The starting design is an 80-residue minibinder with two helices, set against the large ribosomal subunit protein bL17 from Bacteria candidate phyla.

Target sequence: MRHHNTNKKLSRIKKVRVGLMRSLLVALIERESITTTLTRARVLRPSIEKLVTKARTNDLATRRVILARFGNNNDIVKILFNTIAPRYISRNGGYTRIVKLPQRSSDRAPMAIIKFV

Starting design: HEYEEEREELEEEALRKLLALLESYEEARERIRESGSPDVEELLAQLEDDFQEKVFVVMFKYYDAEIDLEIEEAEEEHHQ

The two are predicted to dock like this:
Amino acid sequence: MRHHNTNKKLSRIKKVRVGLMRSLLVALIERESITTTLTRARVLRPSIEKLVTKARTNDLATRRVILARFGNNNDIVKILFNTIAPRYISRNGGYTRIVKLPQRSSDRAPMAIIKFV
Amino acid sequence: HEYEEEREELEEEALRKLLALLESYEEARERIRESGSPDVEELLAQLEDDFQEKVFVVMFKYYDAEIDLEIEEAEEEHHQ
Repeated sequence: MRHHNTNKKLSRIKKVRVGLMRSLLVALIERESITTTLTRARVLRPSIEKLVTKARTNDLATRRVILARFGNNNDIVKILFNTIAPRYISRNGGYTRIVKLPQRSSDRAPMAIIKFV
Repeated sequence: HEYEEEREELEEEALRKLLALLESYEEARERIRESGSPDVEELLAQLEDDFQEKVFVVMFKYYDAEIDLEIEEAEEEHHQ
């Protein structure tokens, strides 16, 4: 018998967190520079750089997959494919950098800026 | 068909990691509440923030891996 409760738990957690994850990627694509925790910047960087690399191919099938993952936000996908990815046509990786910010309190998560270079 | 199995493995791994994080969180929370430390409220807030960051990392890596898998699947449909 399958473990239905396990899959249902994951689906619920995924639904709640997907909006937050998508908003960070959207903000980075729109603003090209965002402030977040250092931990989040570290996981965002490989993700956004893979998206830029895939967007450089300008392949329709890839574009459709990415569009679906952004909830059919066509404006974001246009920025990624038409504005950001073309800037880096001559580069393989290294499209972003992380700048650590001074920590104001030792009991707070370290903050950082992630931005396109 | 093989992408379906890989997709299921990604979901199972994410769930295992989330359940382990929850268990560790509850254990640490109980230790802090029983500690008698004058800093209990601050320690609990730090634990909550740390827990939410770890959950974010697990979920983001799962989401990112799922996108990669879907792109690979779509690319293979076009290699004909």

The binder's second helix makes most of the contacts, running past hydrophobic target residues such as M21 and V43 and pairing acidic side chains with the target's R40, K50 and R69. The first helix rests against target T6, L10 and I13. Every structure and binding outcome here is a computed prediction, not a measurement.

## Variant 1: H78L

Binder H78, near the end of helix 2, has no lasting contact with the target. In the model, H78L renders the binder neither more nor less potent, so the starting sequence remains the working design, the one each new variant builds on. The leucine cannot be placed reliably, which leaves no new contacts to interpret.

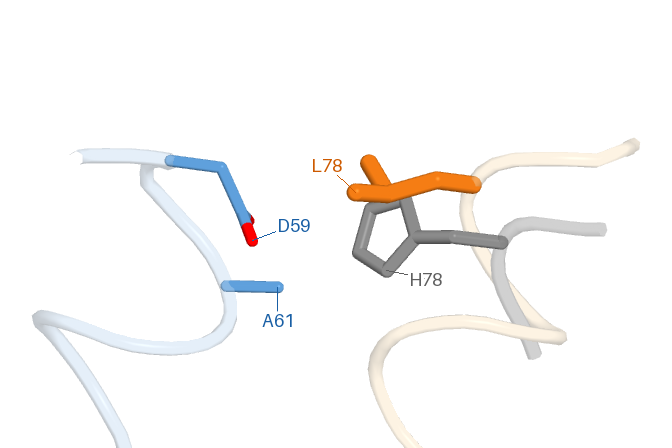
H78L near target D59 and A61, with the old side chain in gray, the new one in orange and target residues in blue. In every panel, a dashed line is a polar contact in that particular model; the discussion ignores those that don't recur across predictions.

## Variant 2: Q52L

Binder Q52 lies in helix 2 and does not consistently reach the target. The Q52L variant is predicted to bind as strongly as the working design and is set aside. Leucine finds no partner either, so the added hydrophobic surface probably goes unused.

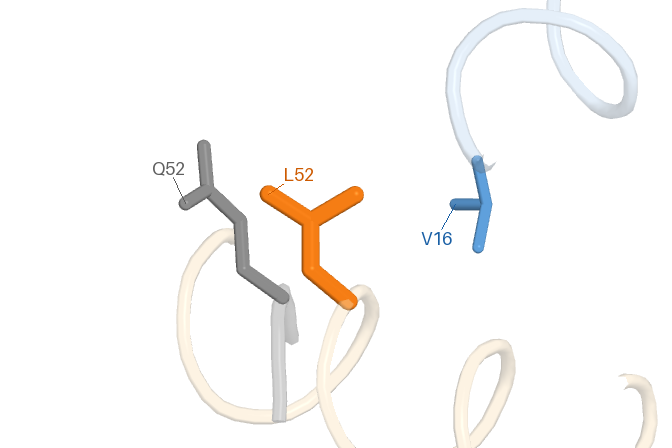
Q52L with target V16.

## Variant 3: M59D

Binder M59, midway along helix 2, lies against target I13, R17 and M21. Compared with the working design, M59D is predicted to preserve affinity, and methionine stays. Aspartate loses I13, still touches the other two and forms a salt bridge with R17. The new charge pair may roughly repay the lost hydrophobic packing.

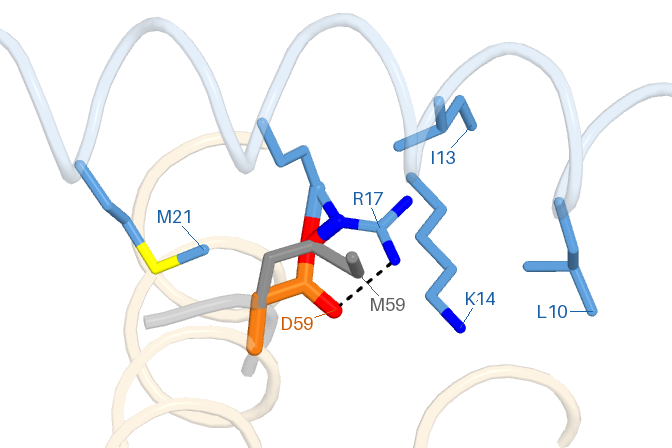
M59D among target I13, R17 and M21.

## Variant 4: F56L

The ring of binder F56, in helix 2, sits among target M21, L24, R40 and V43. The predicted binding call for F56L is unchanged, and the edit is not kept. Leucine settles against target R17 and L20 instead, while binder Q52 gains a hydrogen bond to R17. These alternative contacts may compensate for the missing ring.

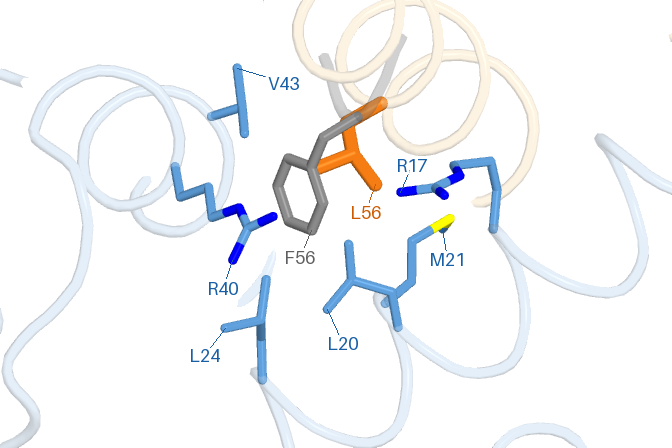
F56L with target R17, L20, M21, L24, R40 and V43.

## Variant 5: E66K

Binder E66, in helix 2, leans on target R69 and forms a salt bridge with it. What E66K does in the model is boost binding, and it joins the working design.

The lysine holds no steady contact with the target, and binder Y63 loses both its packing against R69 and its hydrogen bond to that residue's backbone. These contact changes do not explain the gain.

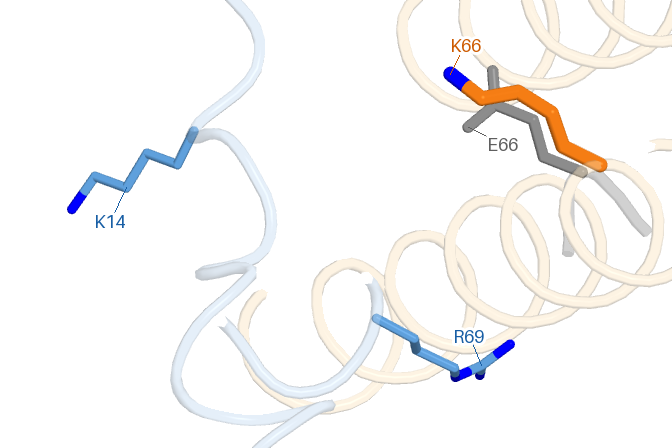
E66K with target K14 and R69.

## Variant 6: F60Y

Binder F60 points from helix 2 into a mostly hydrophobic patch of target M21, L25, V43, L44 and S47. With F60Y, the binder is expected to bind less avidly than the working design, so the edit is dropped. No dependable pose emerges for the tyrosine. One possibility is that the patch has no room for its extra hydroxyl, which is also costly to bury without a partner.

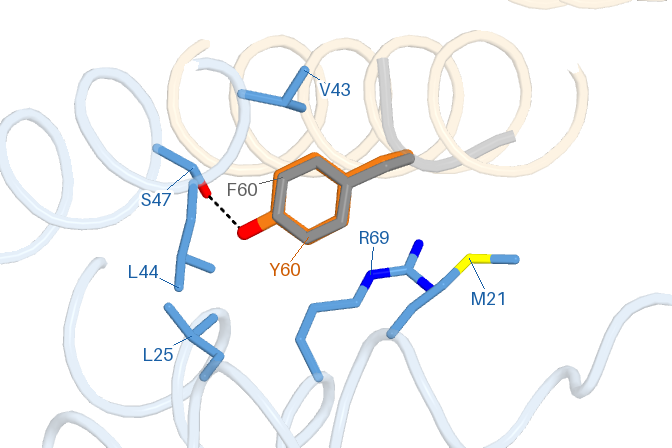
F60Y beside target M21, L25, V43, L44 and S47.

## Variant 7: S35A+E42R

Neither binder S35 in helix 1 nor E42 in helix 2 keeps a regular target contact in the working design. S35A+E42R leaves predicted potency where it was, and neither edit is retained. The alanine stays clear of the target, and the arginine only grazes target D107, probably too fleetingly for their opposite charges to matter.

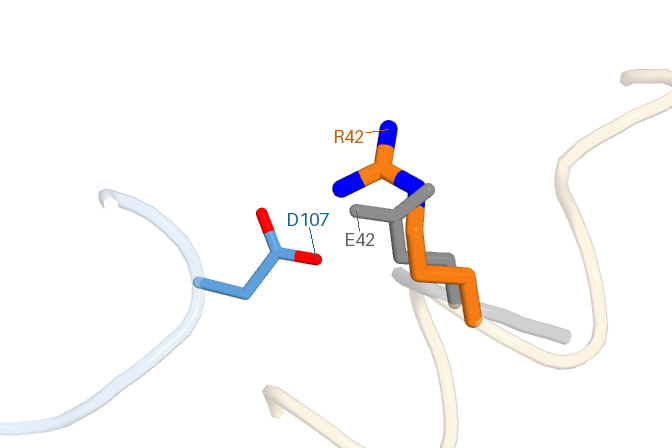
E42R with target D107.

## Variant 8: F51L

Binder F51, in helix 2, just brushes target I13. The F51L variant is computed to bind about as strongly as the working design, which keeps its phenylalanine. Leucine has no persistent target contact, suggesting that the ring's light touch contributes little at this stage.

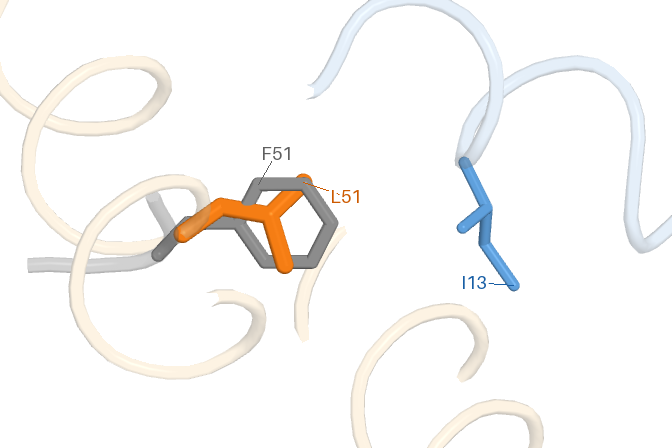
F51L with target I13.

## Variant 9: E53R

Binder E53, in helix 2, nestles against target T37, T39 and R40, with a hydrogen bond to T37 and a salt bridge to R40. E53R is predicted to reduce affinity sharply and is discarded. The arginine's position is uncertain, but the likely trouble is that a longer, positive side chain now faces R40, turning attraction into repulsion.

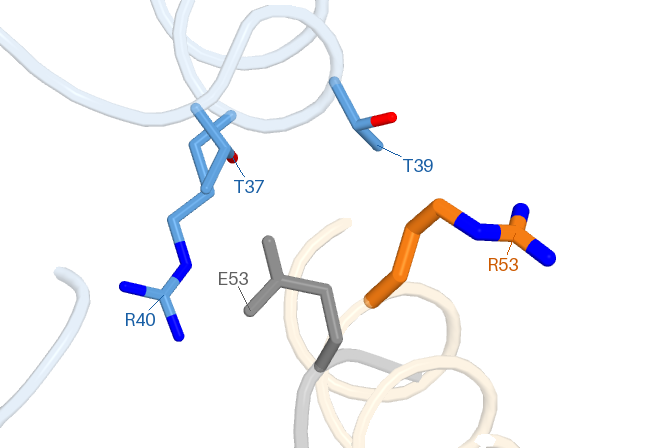
E53R with target T37, T39 and R40.

## Variant 10: D64G

Binder D64, in helix 2, hydrogen-bonds to target S47 and forms salt bridges with target K50 and R69. For D64G, the prediction is greatly weakened binding, so aspartate stays. The model offers no trustworthy pose. Glycine has no side chain to make those interactions and also tends to loosen helices, and either effect could contribute.

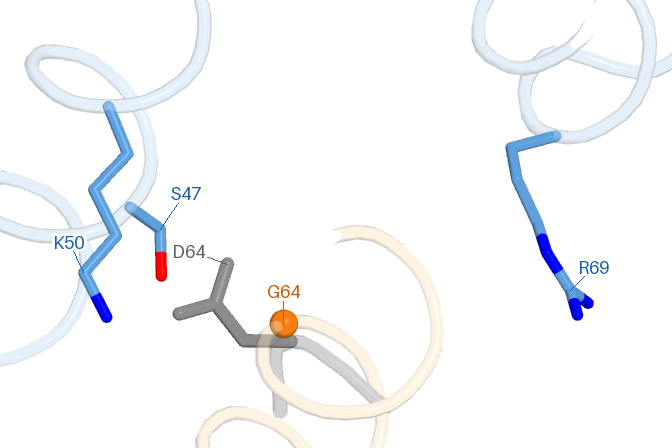
D64G with target S47, K50 and R69.

## Variant 11: V55M

Binder V55, in helix 2, rests on target V16. V55M basically leaves modelled binding as it was and is not carried forward. Methionine reaches target I13 instead, apparently trading one hydrophobic contact for another of similar worth.

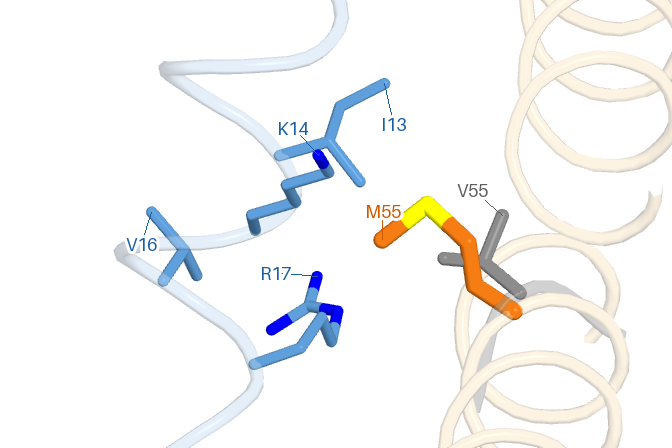
V55M near target I13, K14, V16 and R17.

## Variant 12: Q52F

Binder Q52 still has no regular partner on the target. The binder with Q52F is expected to bind as avidly as the working design, and glutamine remains. The ring makes no lasting contact, although elsewhere binder D68 now touches target K50. As with leucine, a greasier side chain here seems to find nothing to grip.

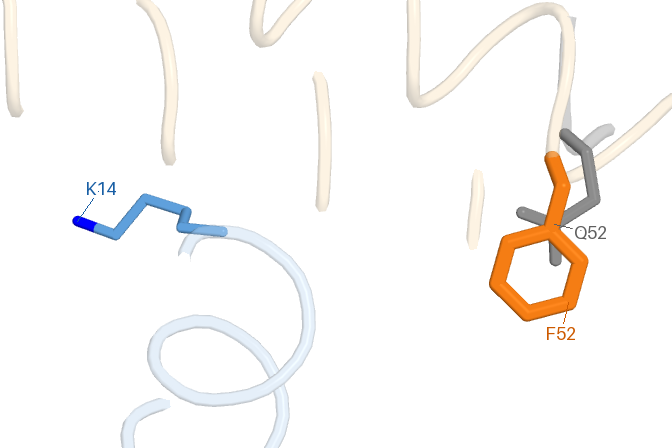
Q52F with target K14.

## Variant 13: V55T

This edit swaps a methyl group for a hydroxyl on binder V55, the residue touching target V16. V55T renders the binder more potent in the prediction and becomes part of the working design, alongside E66K.

Threonine lies against target I13 and R17 and hydrogen-bonds to R17. The backbone of binder Q52 also gains a hydrogen bond to that arginine, and binder L18 meets target K14. Since methionine reached I13 without benefit, the polar contacts with R17 are the likelier source of the gain.

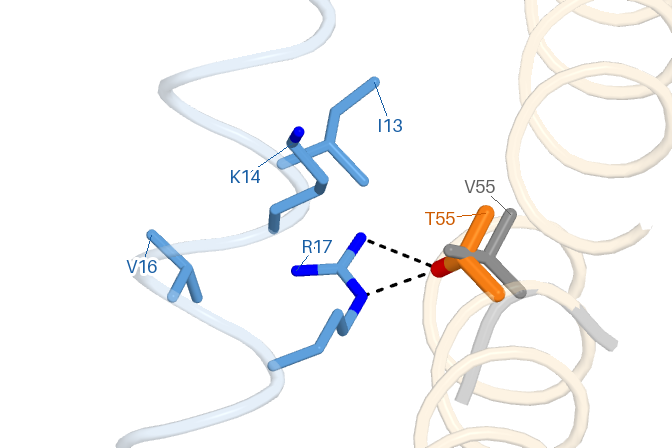
V55T near target I13, K14, V16 and R17.

## Variant 14: L18Y

Binder L18, in helix 1, now sits against target K14. The L18Y variant is predicted to bind less strongly than the working design and is left behind.

Tyrosine contacts target I13 instead. Binder M59 gains packing on target I13 and M21, but binder L22 leaves target L10, binder F51 leaves I13, and the Q52 backbone loses its bond to target R17. The bulkier ring may unsettle the surrounding fit.

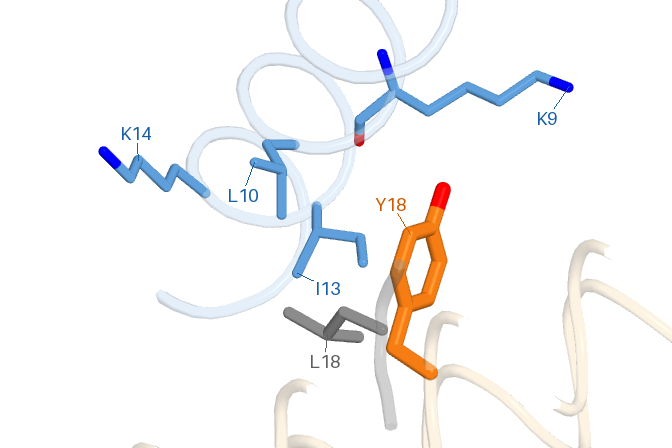
L18Y among target K9, L10, I13 and K14.

## Variant 15: L22P

Binder L22, a turn further along helix 1, touches target K9 and L10. Compared with the working design, L22P is predicted to reduce affinity, so leucine is retained.

Proline does not stay in touch with the target, and the salt bridge from binder E26 to target K9 disappears. Binder L15 and L19 pick up contacts with target T6. Because proline lacks a backbone NH, it probably distorts the helix as well as removing the leucine's packing.

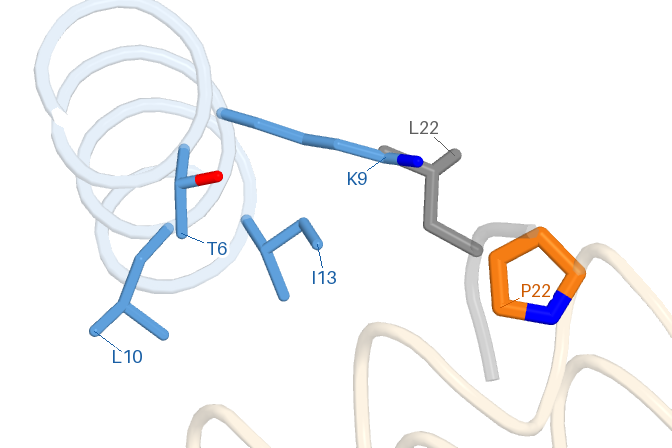
L22P with target T6, K9, L10 and I13.

## Variant 16: F60V

Binder F60 still occupies the patch formed by target M21, L25, V43, L44 and S47. The computed binding call for F60V is greatly improved, and the working design adopts it.

Valine touches just M21 and V43, but its neighbors gain contacts. Binder F56 reaches target L44, binder K61 meets target V43, and binder D64 exchanges its salt bridge with target K50 for a backbone hydrogen bond. A smaller side chain plausibly lets the helix seat better, which would also fit the setback with the larger tyrosine.

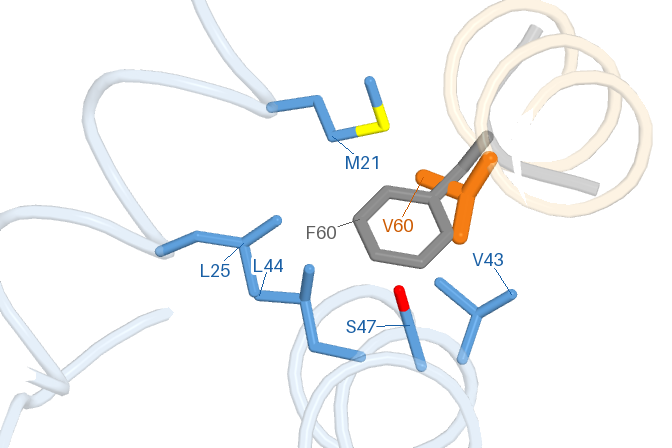
F60V beside target M21, L25, V43, L44 and S47.

## Variant 17: I67V

Binder I67, in helix 2, lies against target V65 and I66. What I67V does, basically, is leave predicted binding as it was, and it is not kept. Valine contacts target K54 and R69 instead, while binder D64 and D68 each lose a contact with target K50. The position seems to tolerate a somewhat smaller aliphatic side chain.

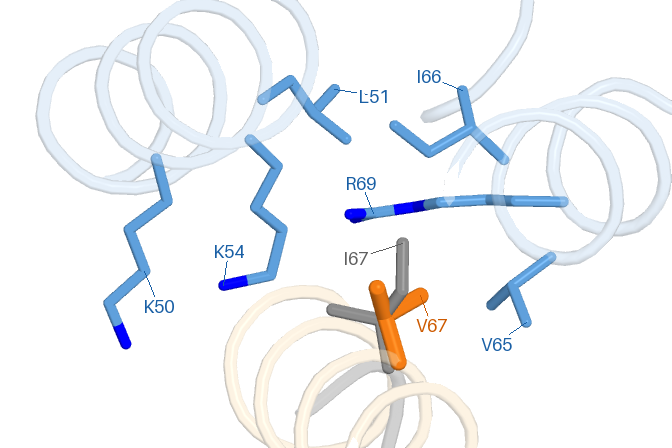
I67V with target K50, K54, V65, I66 and R69.

## Variant 18: D68S

Binder D68, in helix 2, touches target K50 and forms salt bridges with it and with target K54. With D68S, the binder is expected to bind as avidly as the working design, which stays unchanged. Serine has no stable target contact, while binder I67 gains one with target R69. The lost charge pairs may be worth little, as is common when water competes for flexible lysines.

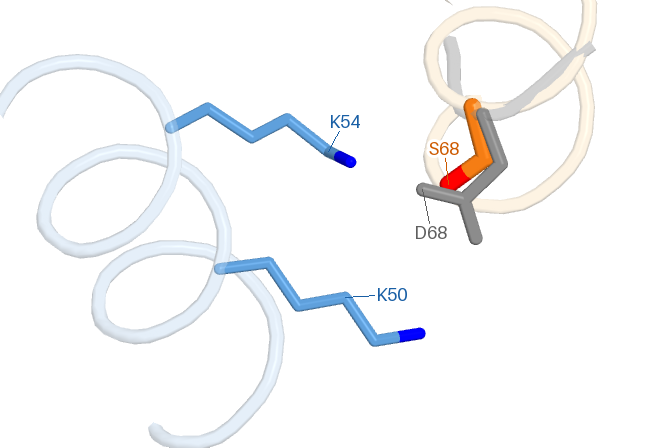
D68S with target K50 and K54.

## Variant 19: Y63E+I67L

In helix 2, binder Y63 rests on target V18 and M21, and binder I67 on target V65 and I66. Y63E+I67L is predicted to render the binder more potent, and both edits are kept.

Glutamate retains the V18 and M21 contacts and engages target R69 through packing, a salt bridge and a backbone hydrogen bond. Leucine also lies against R69, and binder E70 gains a salt bridge to it as binder D64 loses one. This regrouping around the arginine may explain the gain, but neither edit is tested alone, so neither can take the credit.

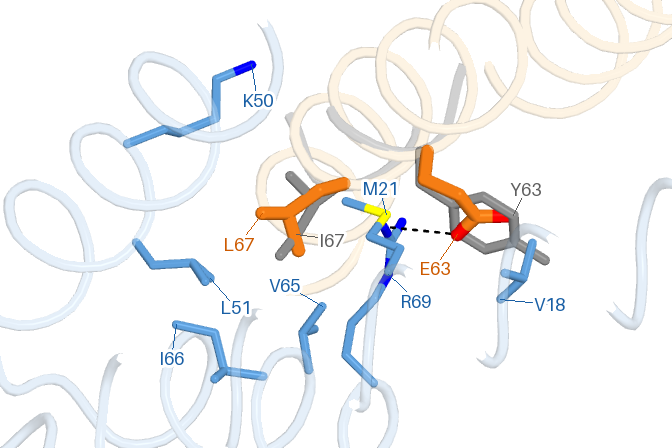
Y63E+I67L with target V18, M21, V65, I66 and R69.

## What this target wants

The best design overall carries V55T+F60V+Y63E+E66K+I67L. It is predicted to bind far better than the starting design, and its interface is modelled with confidence.

Final design: HEYEEEREELEEEALRKLLALLESYEEARERIRESGSPDVEELLAQLEDDFQEKTFVVMVKYEDAKLDLEIEEAEEEHHQ

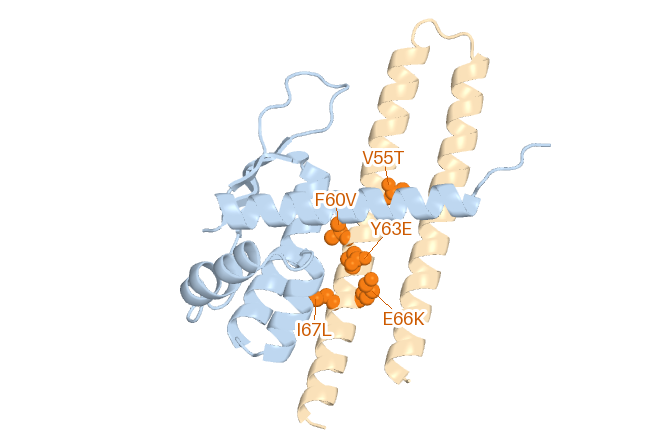
The final complex, with the target in pale blue, the binder in pale orange and side chains that differ from the start as orange spheres.

The predictions favor a helix that lays hydrophobic side chains over target M21 and V43, flanked by well-placed acids. The clearest anchors are binder E53, facing target T37 and R40, and binder D64, facing target S47 and K50. Between them, position 60 does best with a compact valine, while position 56 accepts phenylalanine or leucine.

The models also favor partners for the target's R17 and R69. A small hydrogen-bonding threonine at binder position 55 suits the former, and binder E63 and L67 together suit the latter. Lysine is preferred to glutamate at binder position 66, for reasons the contacts do not reveal. On helix 1, leucines at 18 and 22 suit the target's stretch from K9 to K14.

The predictions argue against reversing the charge at binder position 53, glycine at 64, aromatic bulk at 60, tyrosine at 18 and proline at 22. Extra hydrophobicity at 52 or 78 brings no computed benefit. Salt bridges need judging one at a time, since adding one at 59 or removing those at 68 leaves predicted binding about the same.